User: The target is a protein-tyrosine-phosphatase from Robbsia, possibly a single domain of it: MFNKILIVCHANICRSPMAEALFQASEQVRTRGIVVHSAGLHARDGQEADHVVARLLAERDIDVSAHRSRRITTEMVQDAQLVLVMEERQIREVSDLDPSSRGKVHLLGKWLNVEIYDPYRQAESVYRGSAELVEQSVENWIKKIC

The starting design is a 69-residue minibinder: RRSIRERLRRLERRFPVENPEEVVERFLRRFSRRELERLLSNFARSLILNDDPEEAREEFLEVVRRVNQ

The two are predicted to dock like this:
Amino acid sequence: MFNKILIVCHANICRSPMAEALFQASEQVRTRGIVVHSAGLHARDGQEADHVVARLLAERDIDVSAHRSRRITTEMVQDAQLVLVMEERQIREVSDLDPSSRGKVHLLGKWLNVEIYDPYRQAESVYRGSAELVEQSVENWIKKIC
Amino acid sequence: RRSIRERLRRLERRFPVENPEEVVERFLRRFSRRELERLLSNFARSLILNDDPEEAREEFLEVVRRVNQ
């Protein structure tokens, strides 16, 4: 049973805050009491979500103004039953941080067989493309764990 | 409640390895009890989750390689 999910990206300002918010907005996730958090492998603590990401989520009636980035820790990884990363190399980065995490680290895009590229500082169309992959990936994970 | 040794043996029946009892002993030496409980729980959940266990097998064999070094 999956009760705690950690979403991980590079900086915890674009991809993982969006995925976290989309999981948290799901009635299925709330009904099952699944706790979802996010962190970044190379994050600075205390940063807001990316402005474009916040606007895209606002289009979906989701408010992420309270999001503050945080650097991933070994304790966060150990506490989660499922760790979802954006890119294949990030599986190794999480494993290096906590070797006992092997077996619970998967791509967010696993069910679409894709990696989710970082839209940071690119054109808004790149943000929208990345967001679409995140949204579809979150939906697929909800189907698998709920 | 099954012991950690028995849980490791069950996992080795699912993902066969050379010298399985030696591998069990190497796991016990390399990892703390809490780390072993986490690893065993991870693989149990992964097998329930995946339609294709190839990913779980690859992750398990990687841990086996590390304990054999």

Where does it sit on the target?

Expert: Its third and fourth helices, and the loop joining them, lie across the target's stretch from Ser100 to His106. Around this are the target's N-terminal Met1 and Phe2, the aromatic Trp111 and Trp141, and the basic Lys110 and Lys144. Every structure and outcome here is a computational prediction, and none comes from an assay. Each mutant is compared with the template, meaning the best design so far.

User: What happens with aspartate in place of the binder's Asn42, in helix 3?

Expert: That mutant is far inferior by the score. Asn42 hydrogen-bonds to the backbone of target Ser100 and Arg102 and rests against Gly103 and Lys104. With aspartate, no reliable complex is predicted. A carboxylate cannot donate hydrogen bonds as an amide does, which may be what this template misses.

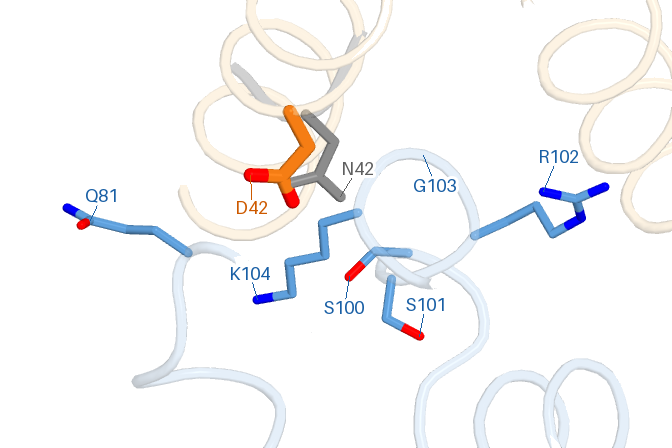
Aspartate in place of Asn42 near target Ser100, Arg102, Gly103 and Lys104, with the old side chain gray, the new one orange and target residues blue. Throughout, dashed lines are the polar contacts of just the one model drawn; the text goes by what most predictions agree on, which may be fewer bonds.

User: And alanine in place of Ser41, next door?

Expert: The score is essentially unchanged, so serine stays. Neither side chain keeps up a contact with the target.

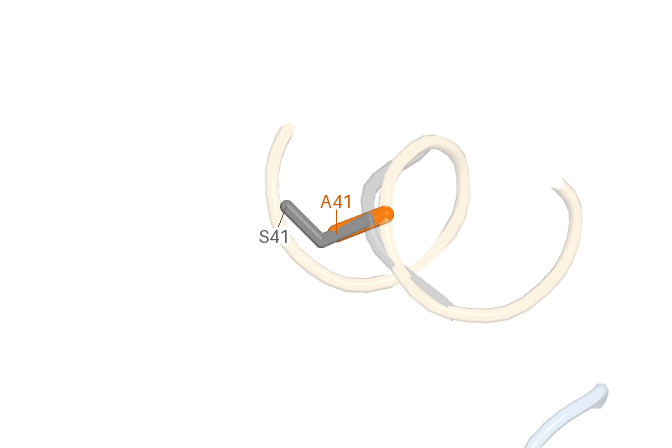
Alanine in place of Ser41, with no target residue close enough to draw.

User: How does lysine in place of Glu62, in helix 4, fare?

Expert: By the score it is much inferior. Glu62 lies against target Arg102, and the mutant cannot be placed on the target with confidence. Putting a positive charge beside that arginine probably causes repulsion.

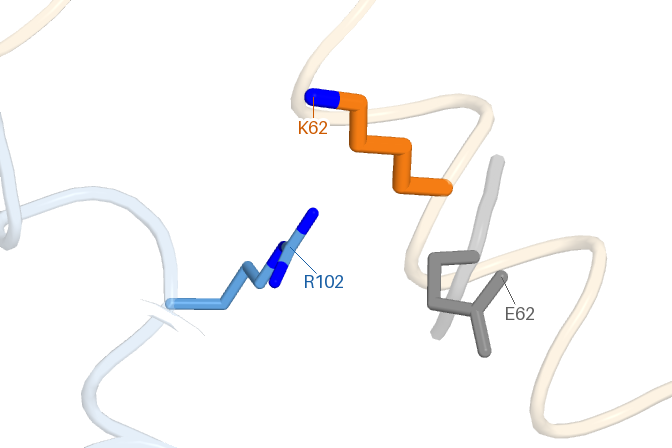
Lysine in place of Glu62, beside target Arg102.

User: What about alanine in place of Glu59, one turn earlier?

Expert: It is far superior by the score and becomes the template. Glu59 forms a salt bridge with target Arg102, whereas alanine simply sits against the arginine, and the binder's Glu62 takes over the bridge. Binder Phe31 also gains contact with target Pro99 and Ser100.

In exchange, the binder loses Glu35's contact with target Ser100 and the hydrogen bonds from Asn42 and Arg45 to the backbone of target Arg102 and Met1, respectively. The smaller side chain seems to let the binder settle into a better overall fit.

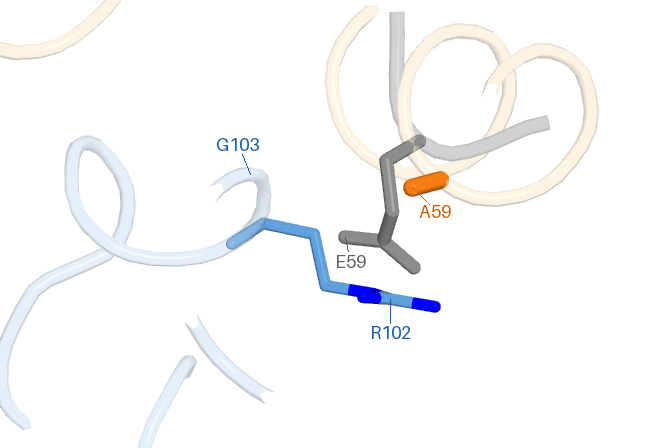
Alanine in place of Glu59, near target Arg102 and Gly103.

User: And threonine in place of that new Ala59?

Expert: The score rates it far inferior, so alanine remains. Threonine still meets target Arg102, but binder Phe31 leaves target Ser100, binder Arg66 leaves target Ser95, and binder Glu55 loses its hydrogen bond to target His106. Taken with the glutamate result, this suggests little room here. Threonine's branched side chain also suits a helix less well.

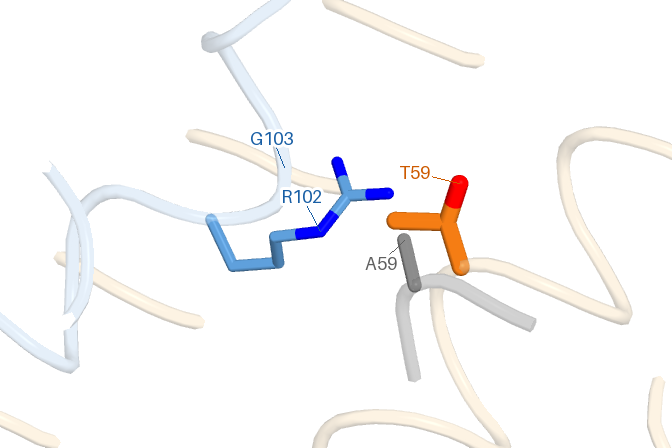
Threonine in place of Ala59, near target Arg102 and Gly103.

User: What does leucine in place of Asp51 do, in the loop between helices 3 and 4?

Expert: It gives a much inferior mutant by the score. Asp51 only grazes target Trp111 and Lys144. Leucine leans on target His106 and Lys110 instead, while the binder's Glu55 loses its bond to His106 and its Phe31 comes off target Ser100. Replacing an acid with a hydrophobic group near these lysines may disturb the neighbouring polar contacts.

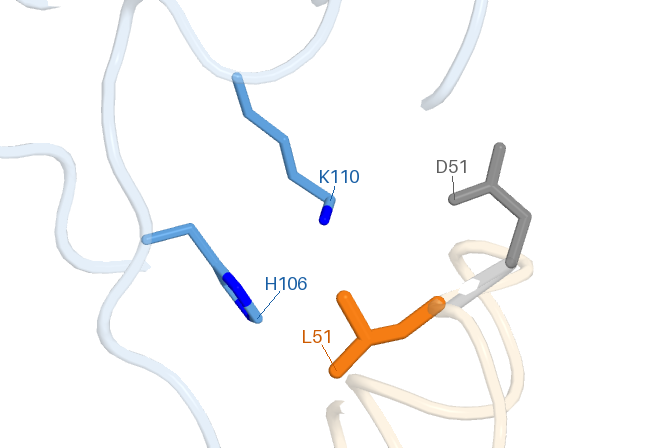
Leucine in place of Asp51 near target His106 and Lys110, with the old binder overlaid on the new pose.

User: Lysine in place of Phe43, in helix 3?

Expert: This is inferior by a wide margin on the score. Phe43 covers target Gly103, and with lysine the binding mode becomes uncertain. Glycine leaves a flat patch of backbone that plausibly suits a nonpolar ring better than a flexible, charged chain.

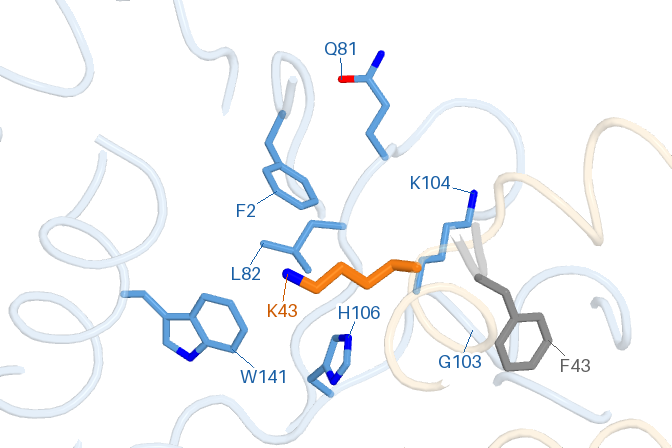
Lysine in place of Phe43, overlaid on the earlier pose, near target Phe2, Gly103, Lys104 and His106.

User: How about tyrosine in place of Arg45, in the same helix?

Expert: By the score it is inferior. Arg45 touches both Phe2 and Gln81 of the target. Tyrosine keeps only Phe2, and binder Glu55 loses its hydrogen bond to target His106. A rigid ring may be less able than arginine to span both neighbours.

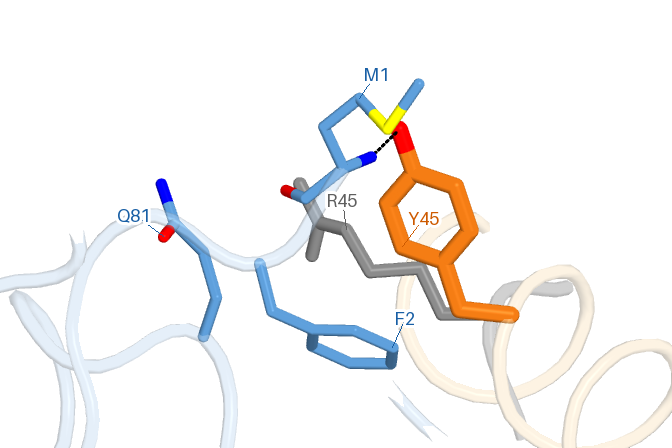
Tyrosine in place of Arg45, near target Met1, Phe2 and Gln81.

User: And tyrosine in place of Phe43?

Expert: The mutant comes out far inferior by the score. Phenylalanine's contact with target Gly103 gives way to a complex that cannot be modelled reliably. Tyrosine adds only a hydroxyl, so the spot appears tight or intolerant of polar groups, the latter fitting the lysine result too.

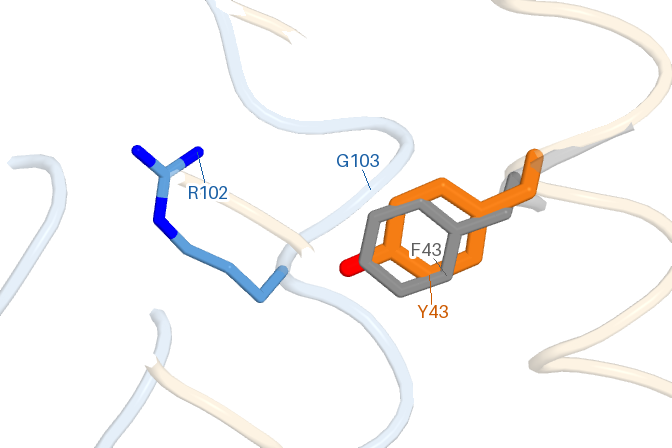
Tyrosine in place of Phe43, near target Arg102 and Gly103.

User: What comes of isoleucine in place of Glu55, in helix 4?

Expert: The score marks it as inferior. Glu55 hydrogen-bonds to target His106 and forms a salt bridge with Lys110. Isoleucine can do neither and merely brushes the lysine, which likely accounts for the drop.

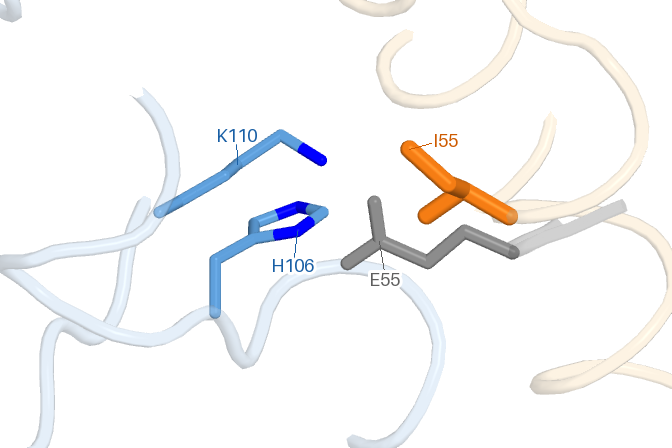
Isoleucine in place of Glu55, near target His106 and Lys110.

User: Glutamate in place of the loop's Asp51?

Expert: It is about level by the score, and the template keeps aspartate. Where Asp51 scarcely reaches target Trp111 and Lys144, the longer glutamate lies against the tryptophan and pairs with the lysine. Those added contacts bring no clear gain, though either acid does better here than leucine.

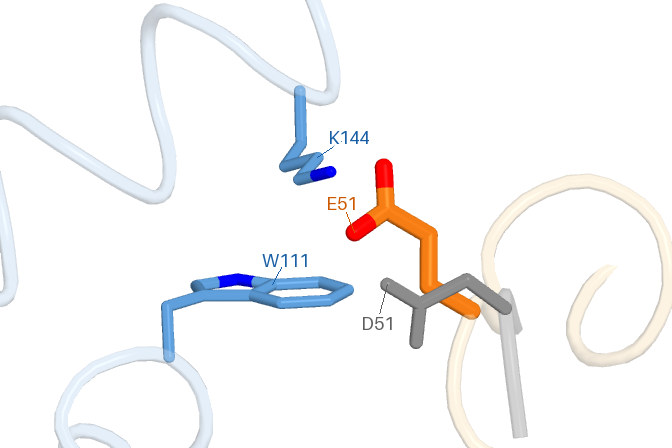
Glutamate in place of Asp51, near target Trp111 and Lys144.

User: What about arginine in place of Glu62?

Expert: That is greatly inferior by the score. In this template Glu62 supplies the salt bridge to target Arg102, and the mutant has no dependable predicted placement. As with lysine, like charges are the probable trouble.

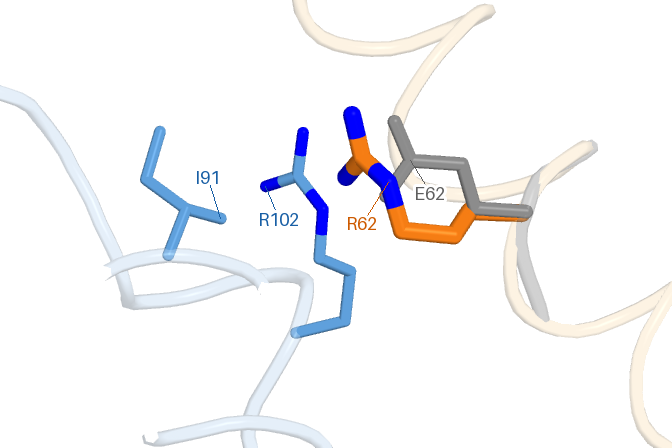
Arginine in place of Glu62, overlaid on the earlier pose, near target Ile91 and Arg102.

User: And alanine in place of Leu39, in helix 3?

Expert: The score shows a far inferior mutant. Both residues touch target Ser100, but with alanine, binder Phe31 loses that serine and binder Glu55 loses its bond to target His106. Leucine's bulk may support the binder's seating beyond its own contact.

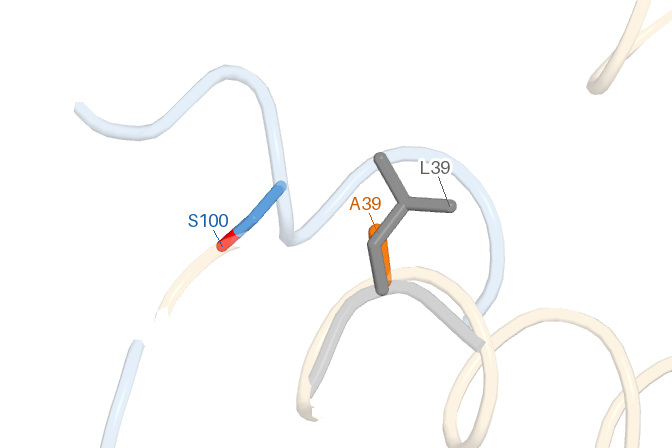
Alanine in place of Leu39, beside target Ser100.

User: Methionine in place of Arg30, in helix 2?

Expert: The two are comparable by the score, so arginine stays. Arg30 just skims target Pro99, while methionine settles against it. Closer packing at this edge apparently adds little.

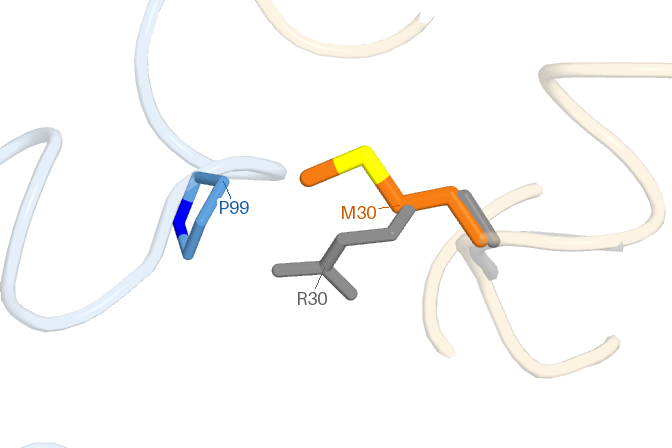
Methionine in place of Arg30, beside target Pro99.

User: What does aspartate in place of Asn42 do now that the template has Ala59?

Expert: Here it is superior by the score, and it is carried forward. Asn42 in this template bonds to the backbone of target Ser100 but no longer to that of Arg102. Aspartate gives up the remaining bond and keeps the packing on target Gly103 and Lys104. Meanwhile binder Glu35 returns to target Ser100, and binder Arg45 regains its hydrogen bond to the backbone of target Met1.

The same substitution is far inferior in the starting design, so context matters. With Ala59, the binder may depend less on the amide and so profit from a negative charge near this basic stretch.

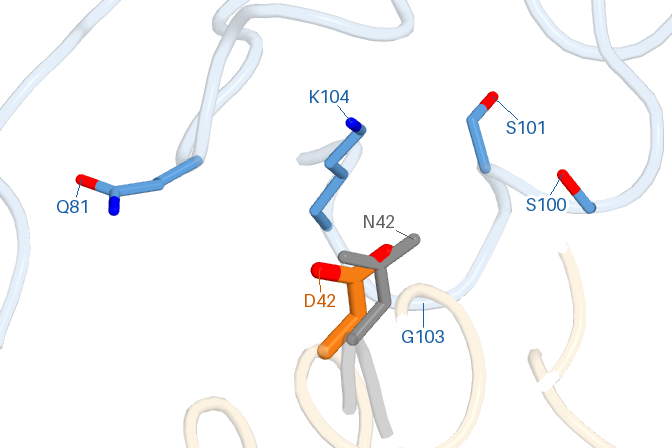
Aspartate in place of Asn42, near target Ser100, Gly103 and Lys104.

User: And aspartate in place of Asn50, in the loop after helix 3?

Expert: Superior by the score, this mutant becomes the template. Asn50 has no persistent target contact in the preceding template. Aspartate nestles against target Lys110 and Trp111 and forms a salt bridge with the lysine. Much the same shape with an added charge plausibly anchors the loop.

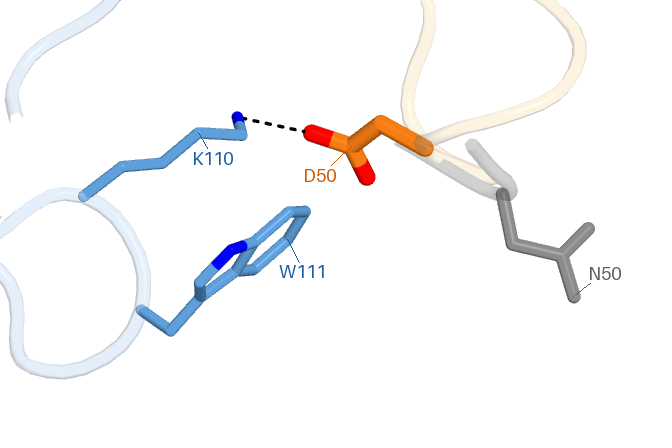
Aspartate in place of Asn50, near target Lys110 and Trp111.

User: Arginine in place of Asn68, toward the end of helix 4?

Expert: The score hardly moves, and asparagine is retained. Neither residue engages the target in a lasting way.

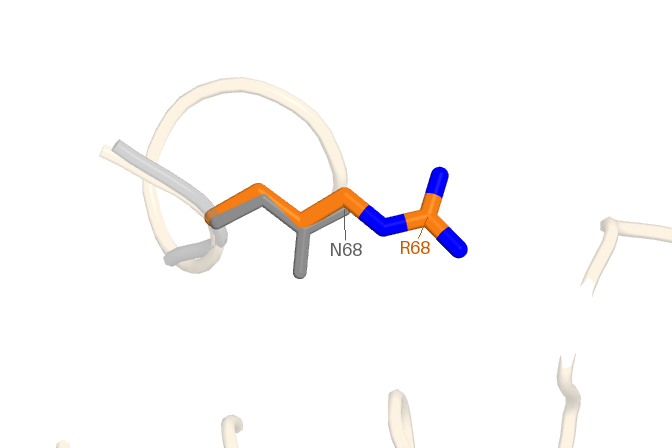
Arginine in place of Asn68, with no target residue near enough to show.

User: Serine in place of Arg1, at the binder's N-terminus?

Expert: It is roughly equal by the score and is not adopted. This position makes no consistent target contact with either side chain.

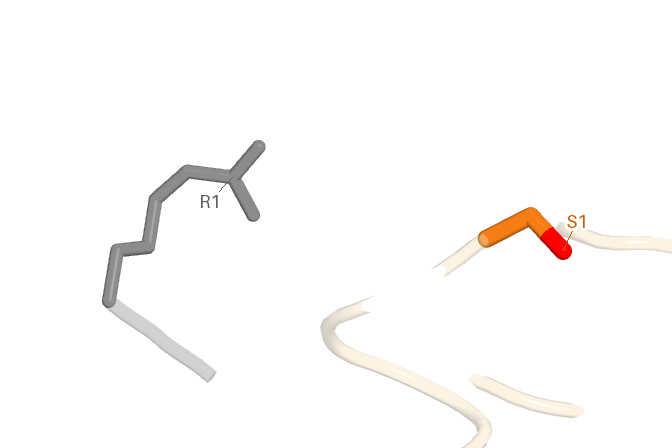
Serine in place of Arg1, with the old binder overlaid on the new pose and no target residue in range.

User: How does arginine in place of Glu62 fare alongside the two new aspartates?

Expert: By the score, it is again far inferior. Glu62 both lies against target Arg102 and pairs with its charge, and arginine leaves the complex without a trustworthy pose. The added acids elsewhere do not appear to offset a local charge clash.

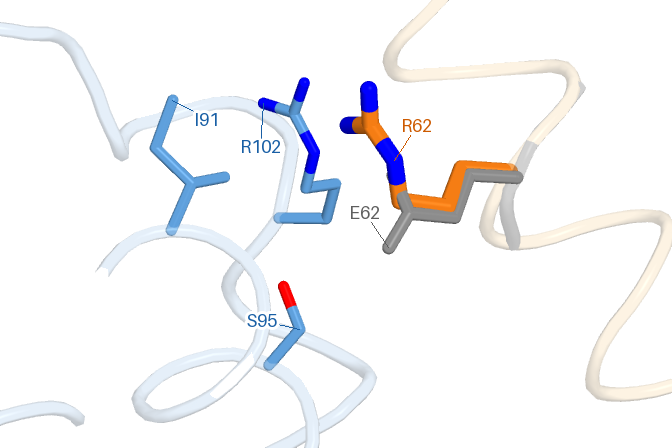
Arginine in place of Glu62, overlaid on the earlier pose, near target Ile91, Ser95 and Arg102.

User: Which design is best overall?

Expert: The one with alanine in place of Glu59 and aspartate in place of both Asn42 and Asn50. It is far superior to the start by the score, and its interface is predicted with confidence.

Its sequence is: RRSIRERLRRLERRFPVENPEEVVERFLRRFSRRELERLLSDFARSLILDDDPEEAREAFLEVVRRVNQ

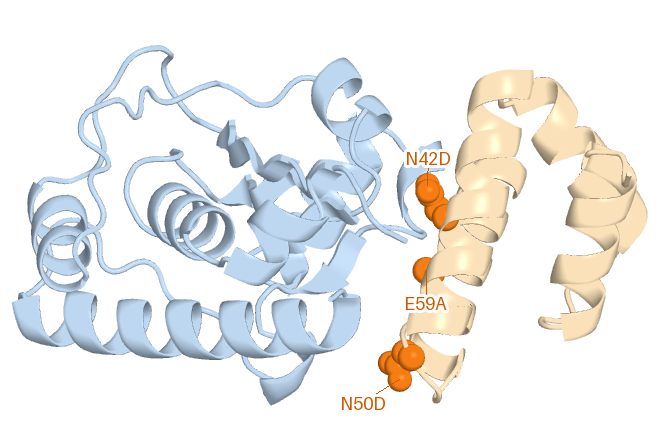
The whole final complex, with the target pale blue, the binder pale orange and side chains that differ from the start as orange spheres.

User: So what does this target want from a binder?

Expert: The predictions favor acids facing its basic residues: binder Glu62 at target Arg102, binder Asp50 at target Lys110, and binder Glu55 at both Lys110 and His106. Either acid serves at binder position 51. Position 59 does best with a small alanine against the target's Arg102, even though glutamate there can form a salt bridge. At position 42, over the target's Gly103 and Lys104, aspartate is favored with Ala59 present, but asparagine in the starting design.

They also favor keeping the binder's Phe43 on target Gly103, its Leu39 on target Ser100, and its long Arg45 against target Met1, Phe2 and Gln81. Other modelled contacts are not probed by substitution: binder Leu49 on target Phe2, Trp111 and Trp141, binder Phe31 on target Pro99 and Ser100, binder Val63 on target Arg102, and binder Arg66 paired with target Asp96.

The substitutions tried at binder positions 1, 30, 41 and 68 make little difference. What the predictions disfavor is a positive charge at 62, a larger side chain at 59, a polar group at 43, a trimmed side chain at 39, tyrosine at 45, and hydrophobic replacements for the acids at 51 and 55.